The binder covered a surface of methylenetetrahydrofolate reductase made of two β-strands and the helices and loops around them. In the starting model, the 63-residue minibinder paired its first and fourth strands with those target strands and laid hydrophobic side chains alongside. All structures and changes in binding described here were predicted, not measured.

Target sequence: MKAGSNLEKVLSEGLFAVTGEISPPKGNDIGAIKRKADLMKGCVDAVNVTDNQTASVRMSSLSTSSLLVQMGLEPVMHMTTRDRNRIAMQSDLMGAAALGVRNVLCLTGVHQSLGNQVDSKNVYDLDSVQLVDCVRMMRD

Starting binder: RLPFFILEVVEVEDDGNYRRITYQDDDGQKYVAVRRKRDDDDDDDVYIYIFGPDENDVDSFLA

Structure prediction before any mutation:
Amino acid sequence: MKAGSNLEKVLSEGLFAVTGEISPPKGNDIGAIKRKADLMKGCVDAVNVTDNQTASVRMSSLSTSSLLVQMGLEPVMHMTTRDRNRIAMQSDLMGAAALGVRNVLCLTGVHQSLGNQVDSKNVYDLDSVQLVDCVRMMRD
Amino acid sequence: RLPFFILEVVEVEDDGNYRRITYQDDDGQKYVAVRRKRDDDDDDDVYIYIFGPDENDVDSFLA
């Protein structure tokens, strides 16, 4: 076992898992996170927390994941390669681990031209495969 | 060091009624997550996926 998370345990046993998925709020409404968490408690093995899905600005996946840990749920923190360089990714991964996050999903993310910040600059300092390697090196 | 279970998105498929996501862990093991799509999908809703140990098992479960 690499993390010993509940999701890892269920999958390592060859079982189906039930996972939730939420997008963080478009502001700072922690109550919205709490209400979604309450619907899922006791019903899911883990909860996916999206990272500015559709390139639309929301609370970070890191902060929302930390709140879910405090609420007794197991997050799967999404981290796109679109929005931050490798320094920021590594810094956030260290913070996530310190805050109790044990599952990370690496992905590219949809292009910002499809979202609500069309003039933003993408980063793509790493691609998703390179991010996986980076997280693996930080684990090993 | 940092105790992470690491997944990467390999493929996303929408077939009109279902959304399927293929994941891969850092050992190369693949997994499939599936949910039913709704006409009124909303980014602010809670969604539930069935997450299986491989693509053949998930397809059999859905049948």
């Amino acid at each position: 076992m690499k993390a010993g998370s509940n999701l890892e345990k269920v999958l390592s046993e060859g079982l189906f898992a039930v996972t939730g998925e939420i997008s963080p709020p478009k502001g700072n409404d922690i109550g919205a996170i709490k209400r979604k968490a309450d619907l899922m408690k006791g019903c899911v093995d883990a909860v996916n927390v999206t990272d500015n899905q559709t390139a639309s600005v929301r609370m970070s996946s890191l902060s929302t994941s930390s709140l879910l840990v405090q609420m007794g749920l197991e997050p799967v923190m999404h981290m796109t390669t679109r929005d931050r360089n490798r320094i920021a990714m590594q810094s956030d991964l260290m913070g996530a681990a310190a805050l109790g996050v044990r599952n990370v999903l690496c992905l590219t993310g949809v292009h910002q031209s499809l979202g609500n910040q069309v003039d933003s600059k993408n980063v793509y300092d790493l691609d998703s495969v390179q991010l996986v390697d980076c997280v693996r090196m930080m684990r090993d | 060091r940092l105790p992470f279970f690491i997944l990467e998105v390999v493929e996303v498929e929408d077939d009109g009624n279902y959304r399927r996501i293929t994941y891969q862990d850092d050992d190369g093991q693949k997994y499939v997550a599936v949910r039913r799509k709704r006409d009124d999908d909303d980014d602010d809703d809670v969604y539930i996926y069935i997450f299986g140990p491989d693509e053949n098992d998930v397809d059999s479960f859905l049948a």

Each step made several replacements in the incumbent, the best binder so far, so an outcome belonged to the whole set. Below, residues belong to the binder unless assigned to the target.

The first step combined p.Asp26Tyr, p.Asp44Pro and p.Val46Ile. In the modelled complex, this variant bound less favorably than the starting design. Asp26 had formed salt bridges with target Lys2 and Arg139, whereas tyrosine lay against target Val132 and Arg136. Pro44 gave up a salt bridge to target Arg58, while Ile46 kept similar packing. The lost charge pairs may have outweighed the new contacts.

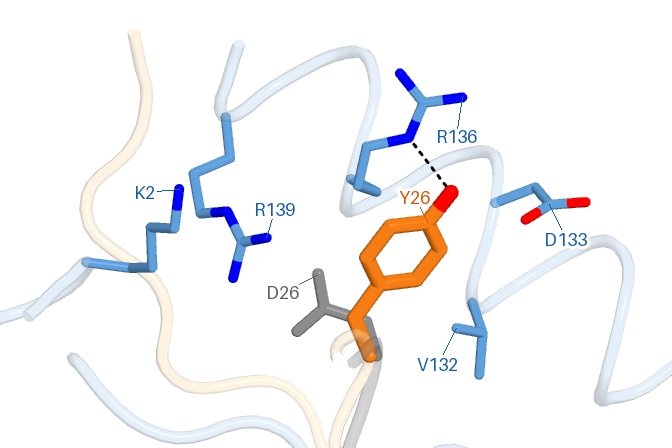
The p.Asp26Tyr replacement beside target Lys2, Val132, Arg136 and Arg139, with the old side chain gray, the new one orange and target residues blue. Only one of the repeated predictions is pictured each time, with dashes for its possible hydrogen bonds; a bond that most other predictions lack is treated as absent in the text.

The next sequence contained p.Leu2Glu, p.Ile6Gln, p.Asp26Ala and p.Val58Ala, and was predicted to bind far more loosely. Leu2 had nestled against target Met94, Ala97 and Met138, all of which glutamate abandoned. Gln6 covered less of the nearby target helix, Ala26 formed no salt bridges, and Ala58 fell short of target Phe16. Polar groups probably suited the hydrophobic sites at positions 2 and 6 poorly.

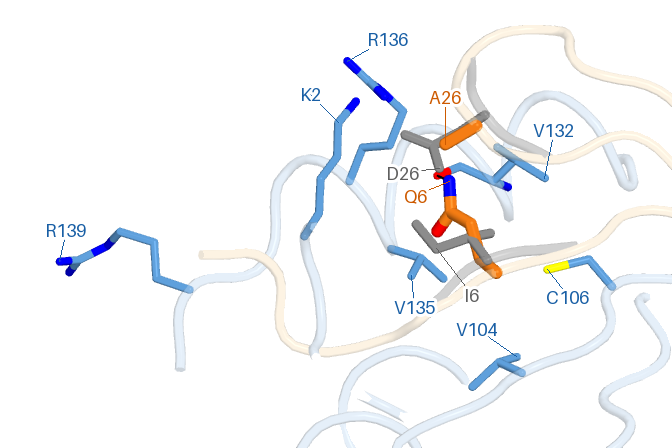
The p.Ile6Gln and p.Asp26Ala replacements near target Lys2, Val132, Val135, Arg136 and Arg139.

The variant with p.Glu8Gln, p.Val46Thr, p.Val58Thr and p.Phe61Tyr was computed to preserve affinity, and the incumbent stayed. Gln8 retained glutamate's hydrogen bond to target Ser128. Packing around target Phe16 thinned, but a new salt bridge between binder Arg35 and target Glu21 may have compensated.

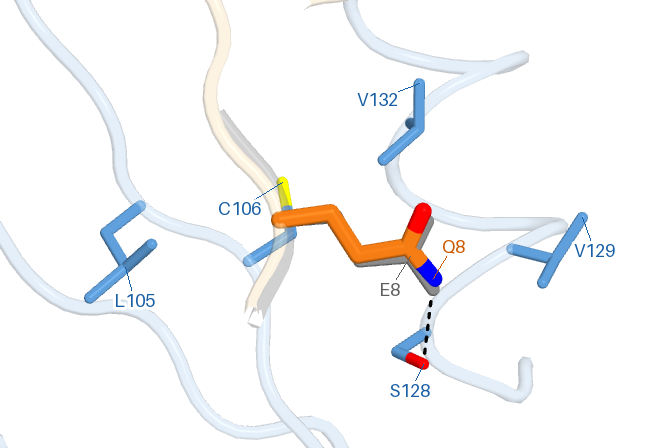
The p.Glu8Gln replacement beside target Ser128, Val129 and Val132.

The fourth step paired p.Glu8Leu with p.Phe51Met and won on predicted affinity. Leu8 exchanged glutamate's hydrogen bonds for packing against target Cys106, Ser128 and Val132, plausibly avoiding the cost of stripping water from a charge. Met51 touched less of the target than phenylalanine had, but stayed paired with the backbone of target Ala17. Both replacements were carried forward.

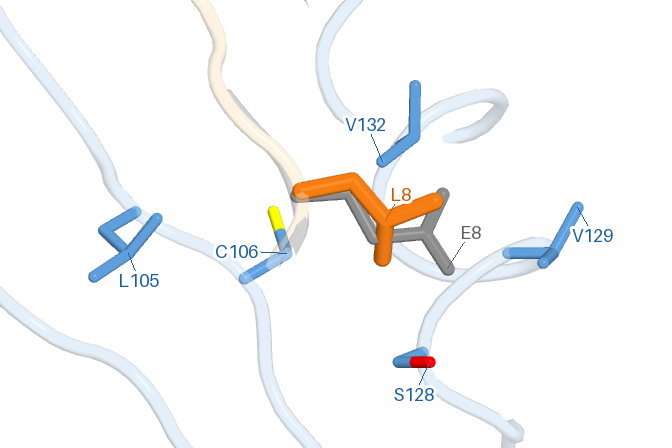
The p.Glu8Leu replacement among target Cys106, Ser128 and Val132.

With p.Phe4Pro, p.Leu8Asn, p.Tyr31Phe and p.Asp43Leu, modelled binding was less favorable than the new incumbent's. Phe4 had occupied a pocket lined by target Leu93, Ala97, Val101 and Val135, and proline reached none of these. Asn8 made its site polar again, Phe31 still met target Leu11, and Leu43 lost a hydrogen bond to target Gln53. The vacated pocket was a likely contributor.

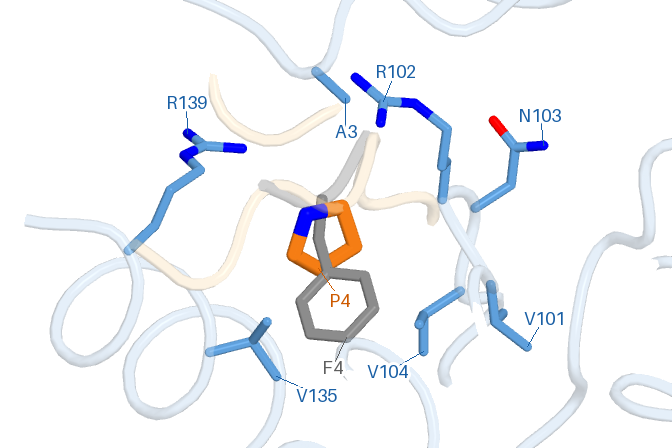
The p.Phe4Pro replacement near target Val101, Asn103, Val104 and Val135.

The sequence carrying p.Leu8Pro, p.Asp57Asn and p.Phe61Leu was predicted to bind more loosely. Pro8 touched only target Val132, and Asn57 largely withdrew from target Phe16, although Leu61 maintained contact there. Proline has no amide hydrogen and restricts the backbone, so it may have distorted the binder's first strand.

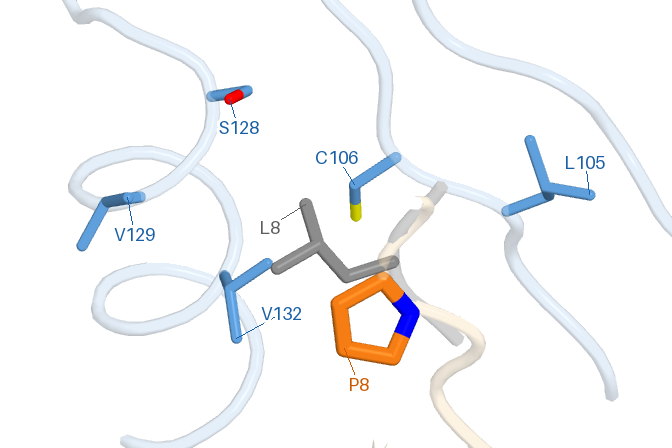
The p.Leu8Pro replacement beside target Cys106, Ser128 and Val132.

The seventh step introduced p.Arg1Gly, p.Val9Glu and p.Pro53Glu, a set computed to enhance affinity. Glu9 kept valine's backbone hydrogen bond to target Cys106 and its contact with target Leu107, but lost that with target Leu105. Gly1 and Glu53 only grazed the target. These contacts did not explain the gain. All three replacements entered the incumbent.

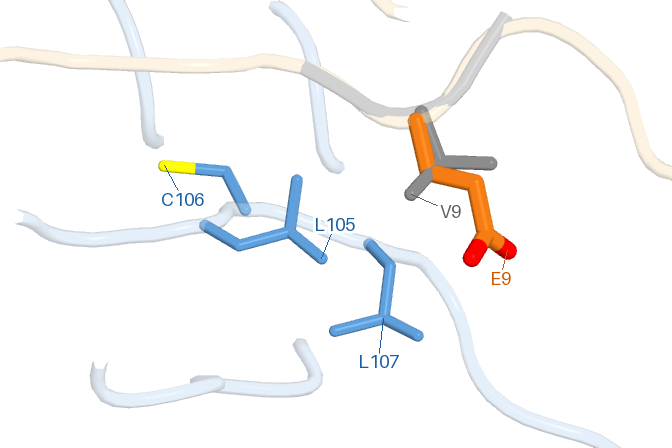
The p.Val9Glu replacement along target Leu105, Cys106 and Leu107.

The p.Phe4Tyr and p.Asp44Leu variant tied on predicted affinity and was set aside. Tyrosine filled the same pocket as phenylalanine and added hydrogen bonds to the backbone of target Leu93 and Ala97. Leu44 lost aspartate's links to target Lys36 and Arg58. Either a gain offset a loss, or neither change mattered much.

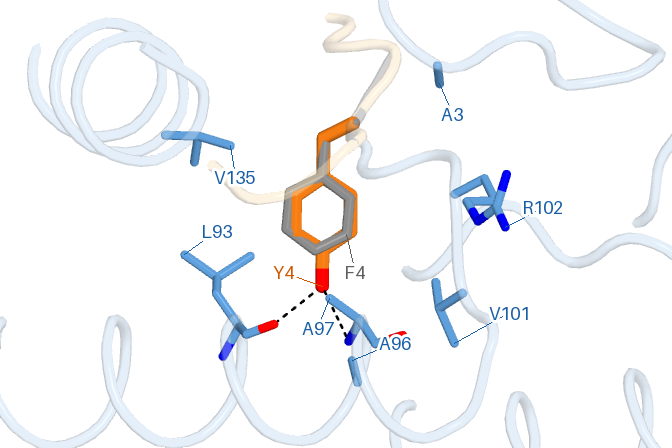
The p.Phe4Tyr replacement among target Leu93, Ala97, Val101 and Val135.

With p.Glu11Ser and p.Phe61Leu, the modelled binder bound about as favorably as the incumbent, which remained in place. Position 11 had no lasting contact with the target before or after. Leu61 rested on target Phe16 as phenylalanine had, suggesting that this contact did not require a second aromatic ring.

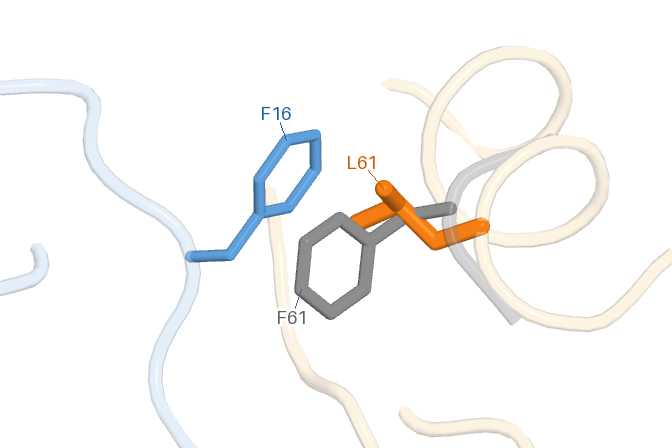
The p.Phe61Leu replacement beside target Phe16.

The tenth step brought together p.Gly16Lys, p.Tyr47Gln, p.Asp57Glu and p.Phe61Leu, and the sequence was predicted to bind more tightly. Lys16 had no stable target partner, Gln47 preserved the backbone pairing with target Glu21, and Glu57 and Leu61 stayed against target Phe16. With contacts essentially unchanged, the reason was unclear. All four replacements were kept.

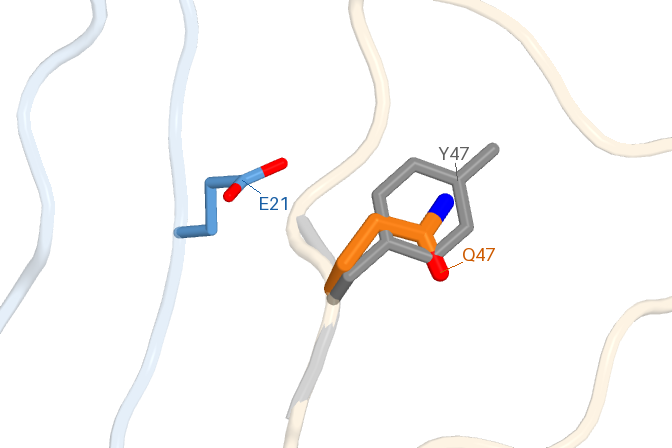
The p.Tyr47Gln replacement beside target Glu21.

The pair p.Ile6Leu and p.Glu9Asp was computed to lower affinity. Leu6 lost isoleucine's contact with target Val132, while Asp9 lost the backbone hydrogen bond to target Cys106 and merely brushed that strand. Both new residues generally favor β-strands less than those they replaced, so these seemingly conservative changes may have loosened the pairing.

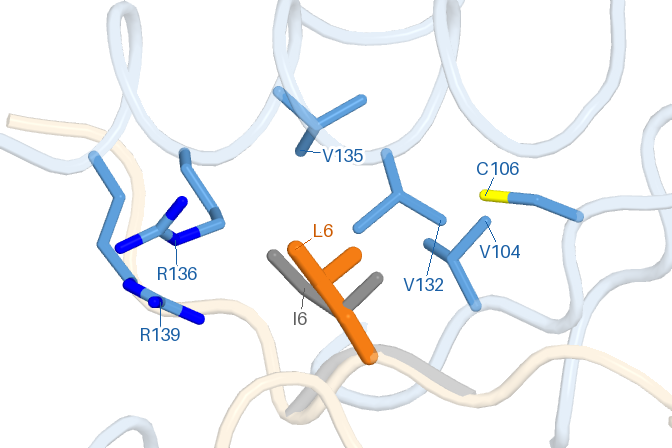
The p.Ile6Leu replacement near target Val132, Val135 and Arg136.

The twelfth step combined p.Glu9Asp with p.Gly52Lys and lost on predicted affinity. Lys52 gained packing against target Leu15 and Phe16, while binder Glu57 lost its contact with the latter. Asp9 again failed to pair with target Cys106. The recurrence pointed toward aspartate as a cause, though it was never tested alone.

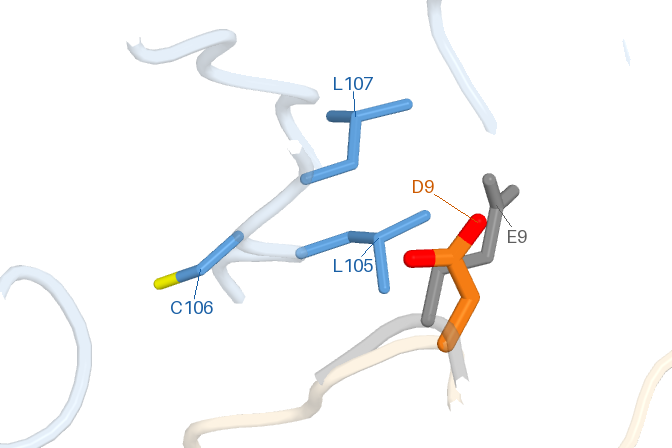
The p.Glu9Asp replacement along target Leu105, Cys106 and Leu107.

With p.Gly1Gln, p.Pro3Trp, p.Phe4Val and p.Tyr49Gln, modelled binding was far less favorable. Valine, like proline before it, did not reach target Leu93, Ala97, Val101 or Val135. Trp3, despite its size, only skimmed the surface where Pro3 had rested on target Arg102. Gln1 remained peripheral, and Gln49 kept its backbone pairing. The pocket again appeared to need a long side chain.

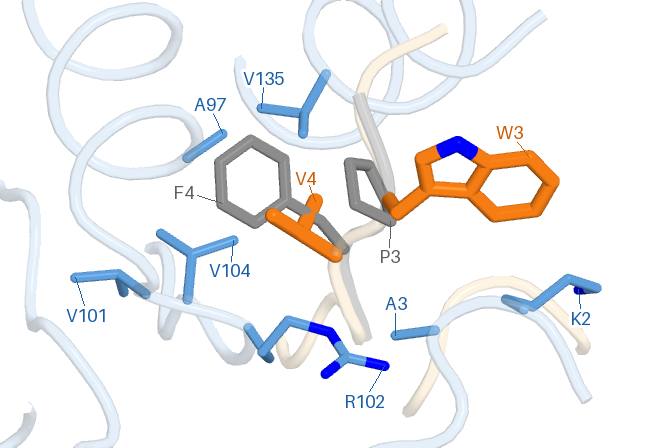
The p.Phe4Val and p.Pro3Trp replacements near target Ala97, Val101, Arg102 and Val135.

The sequence containing p.Leu8Ile and p.Glu9Gln was predicted to bind about as tightly as the incumbent and was not adopted. Ile8 kept leucine's contacts and added target Val129, while Gln9 preserved the backbone bond to target Cys106. A negative charge at position 9 therefore seemed dispensable.

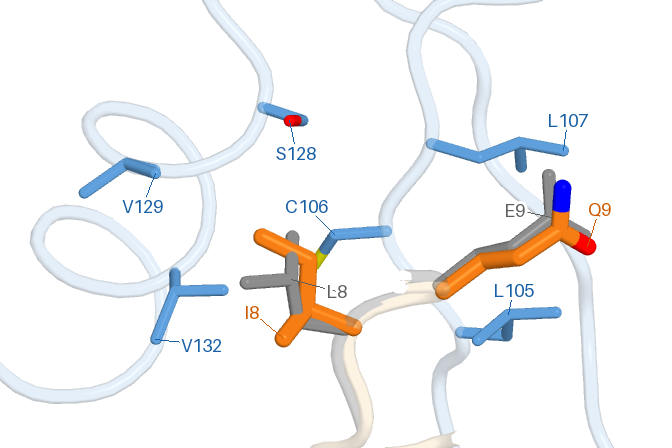
The p.Leu8Ile and p.Glu9Gln replacements beside target Cys106, Leu107, Val129 and Val132.

The variant with p.Gln47Asn and p.Glu53Lys was computed to preserve affinity, leaving the incumbent unchanged. Asn47 held the backbone pairing with target Glu21 and added another hydrogen bond to it, without evident benefit. Position 53 hardly met the target with either charge, which probably explained why the reversal was tolerated.

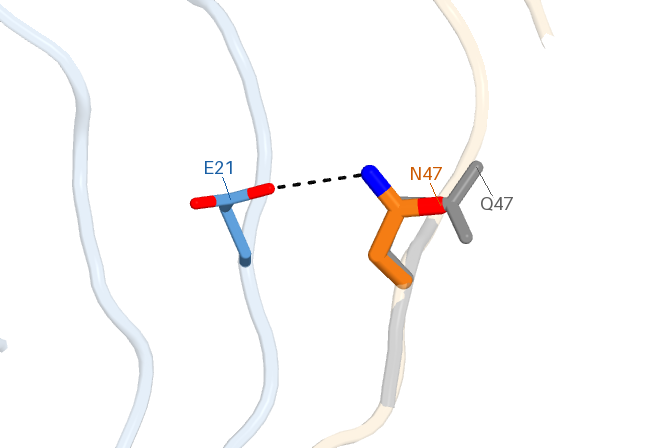
The p.Gln47Asn replacement beside target Glu21.

The p.Phe4Met and p.Phe5Val variant tied on predicted affinity and was not carried forward. Methionine, long and flexible, reached most of phenylalanine's pocket, including target Ala97, Val101 and Val135. Val5 lost contact with target Leu7 and Leu11 but kept its backbone bonds to target Arg102 and Val104, suggesting that pairing mattered more there than the ring.

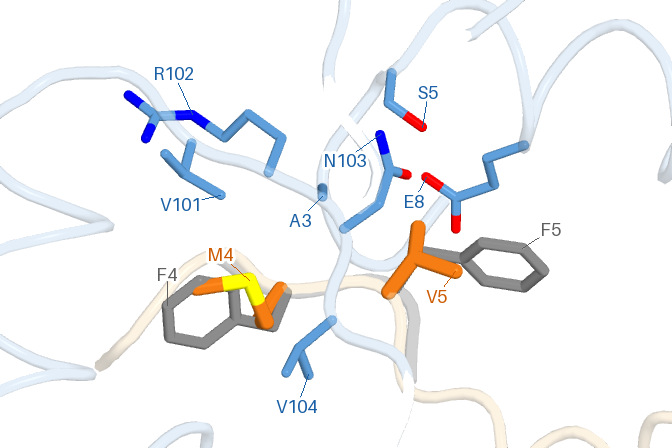
The p.Phe4Met and p.Phe5Val replacements near target Glu8, Val101, Arg102, Asn103 and Val104.

The best design overall was thus the incumbent from the tenth step. It carried p.Arg1Gly, p.Glu8Leu, p.Val9Glu, p.Gly16Lys, p.Tyr47Gln, p.Phe51Met, p.Pro53Glu, p.Asp57Glu and p.Phe61Leu. Its predicted binding was far better than the starting design's, and its interface was modelled with confidence.

Final binder: GLPFFILLEVEVEDDKNYRRITYQDDDGQKYVAVRRKRDDDDDDDVQIYIMGEDENEVDSLLA

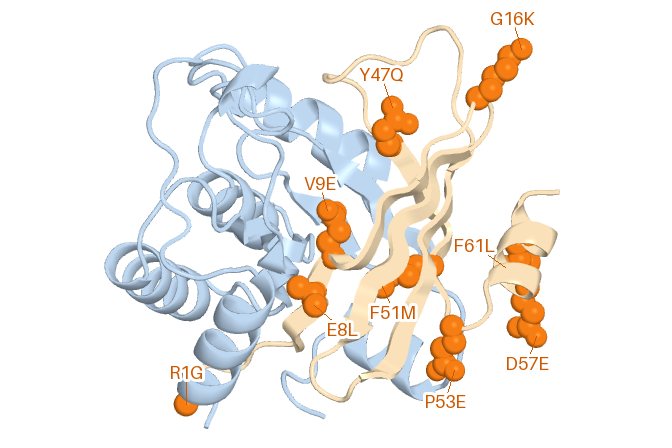
The whole final complex, with the target pale blue, the binder pale orange and side chains that differ from the start as orange spheres.

Taken together, the predictions favored a binder that paired with both target strands: positions 5, 7 and 9 with target Arg102, Val104 and Cys106, and positions 47, 49 and 51 with target Glu21, Thr19 and Ala17. Several of these positions accepted different side chains as long as the backbone bonds survived.

Around that framework, they favored a large hydrophobic side chain at position 4 (phenylalanine, with tyrosine or methionine tolerated), leucine at 2, isoleucine at 6, and leucine or isoleucine at 8. The best design also kept Asp26 among the basic target residues Lys2, Arg136 and Arg139, and Ile50, Val58 and Leu61 against target Phe16. The features to avoid, each seen only alongside other replacements, were short side chains at position 4, polar ones at 2 and 6, proline at 8, aspartate at 9, and loss of the negative charge at 26.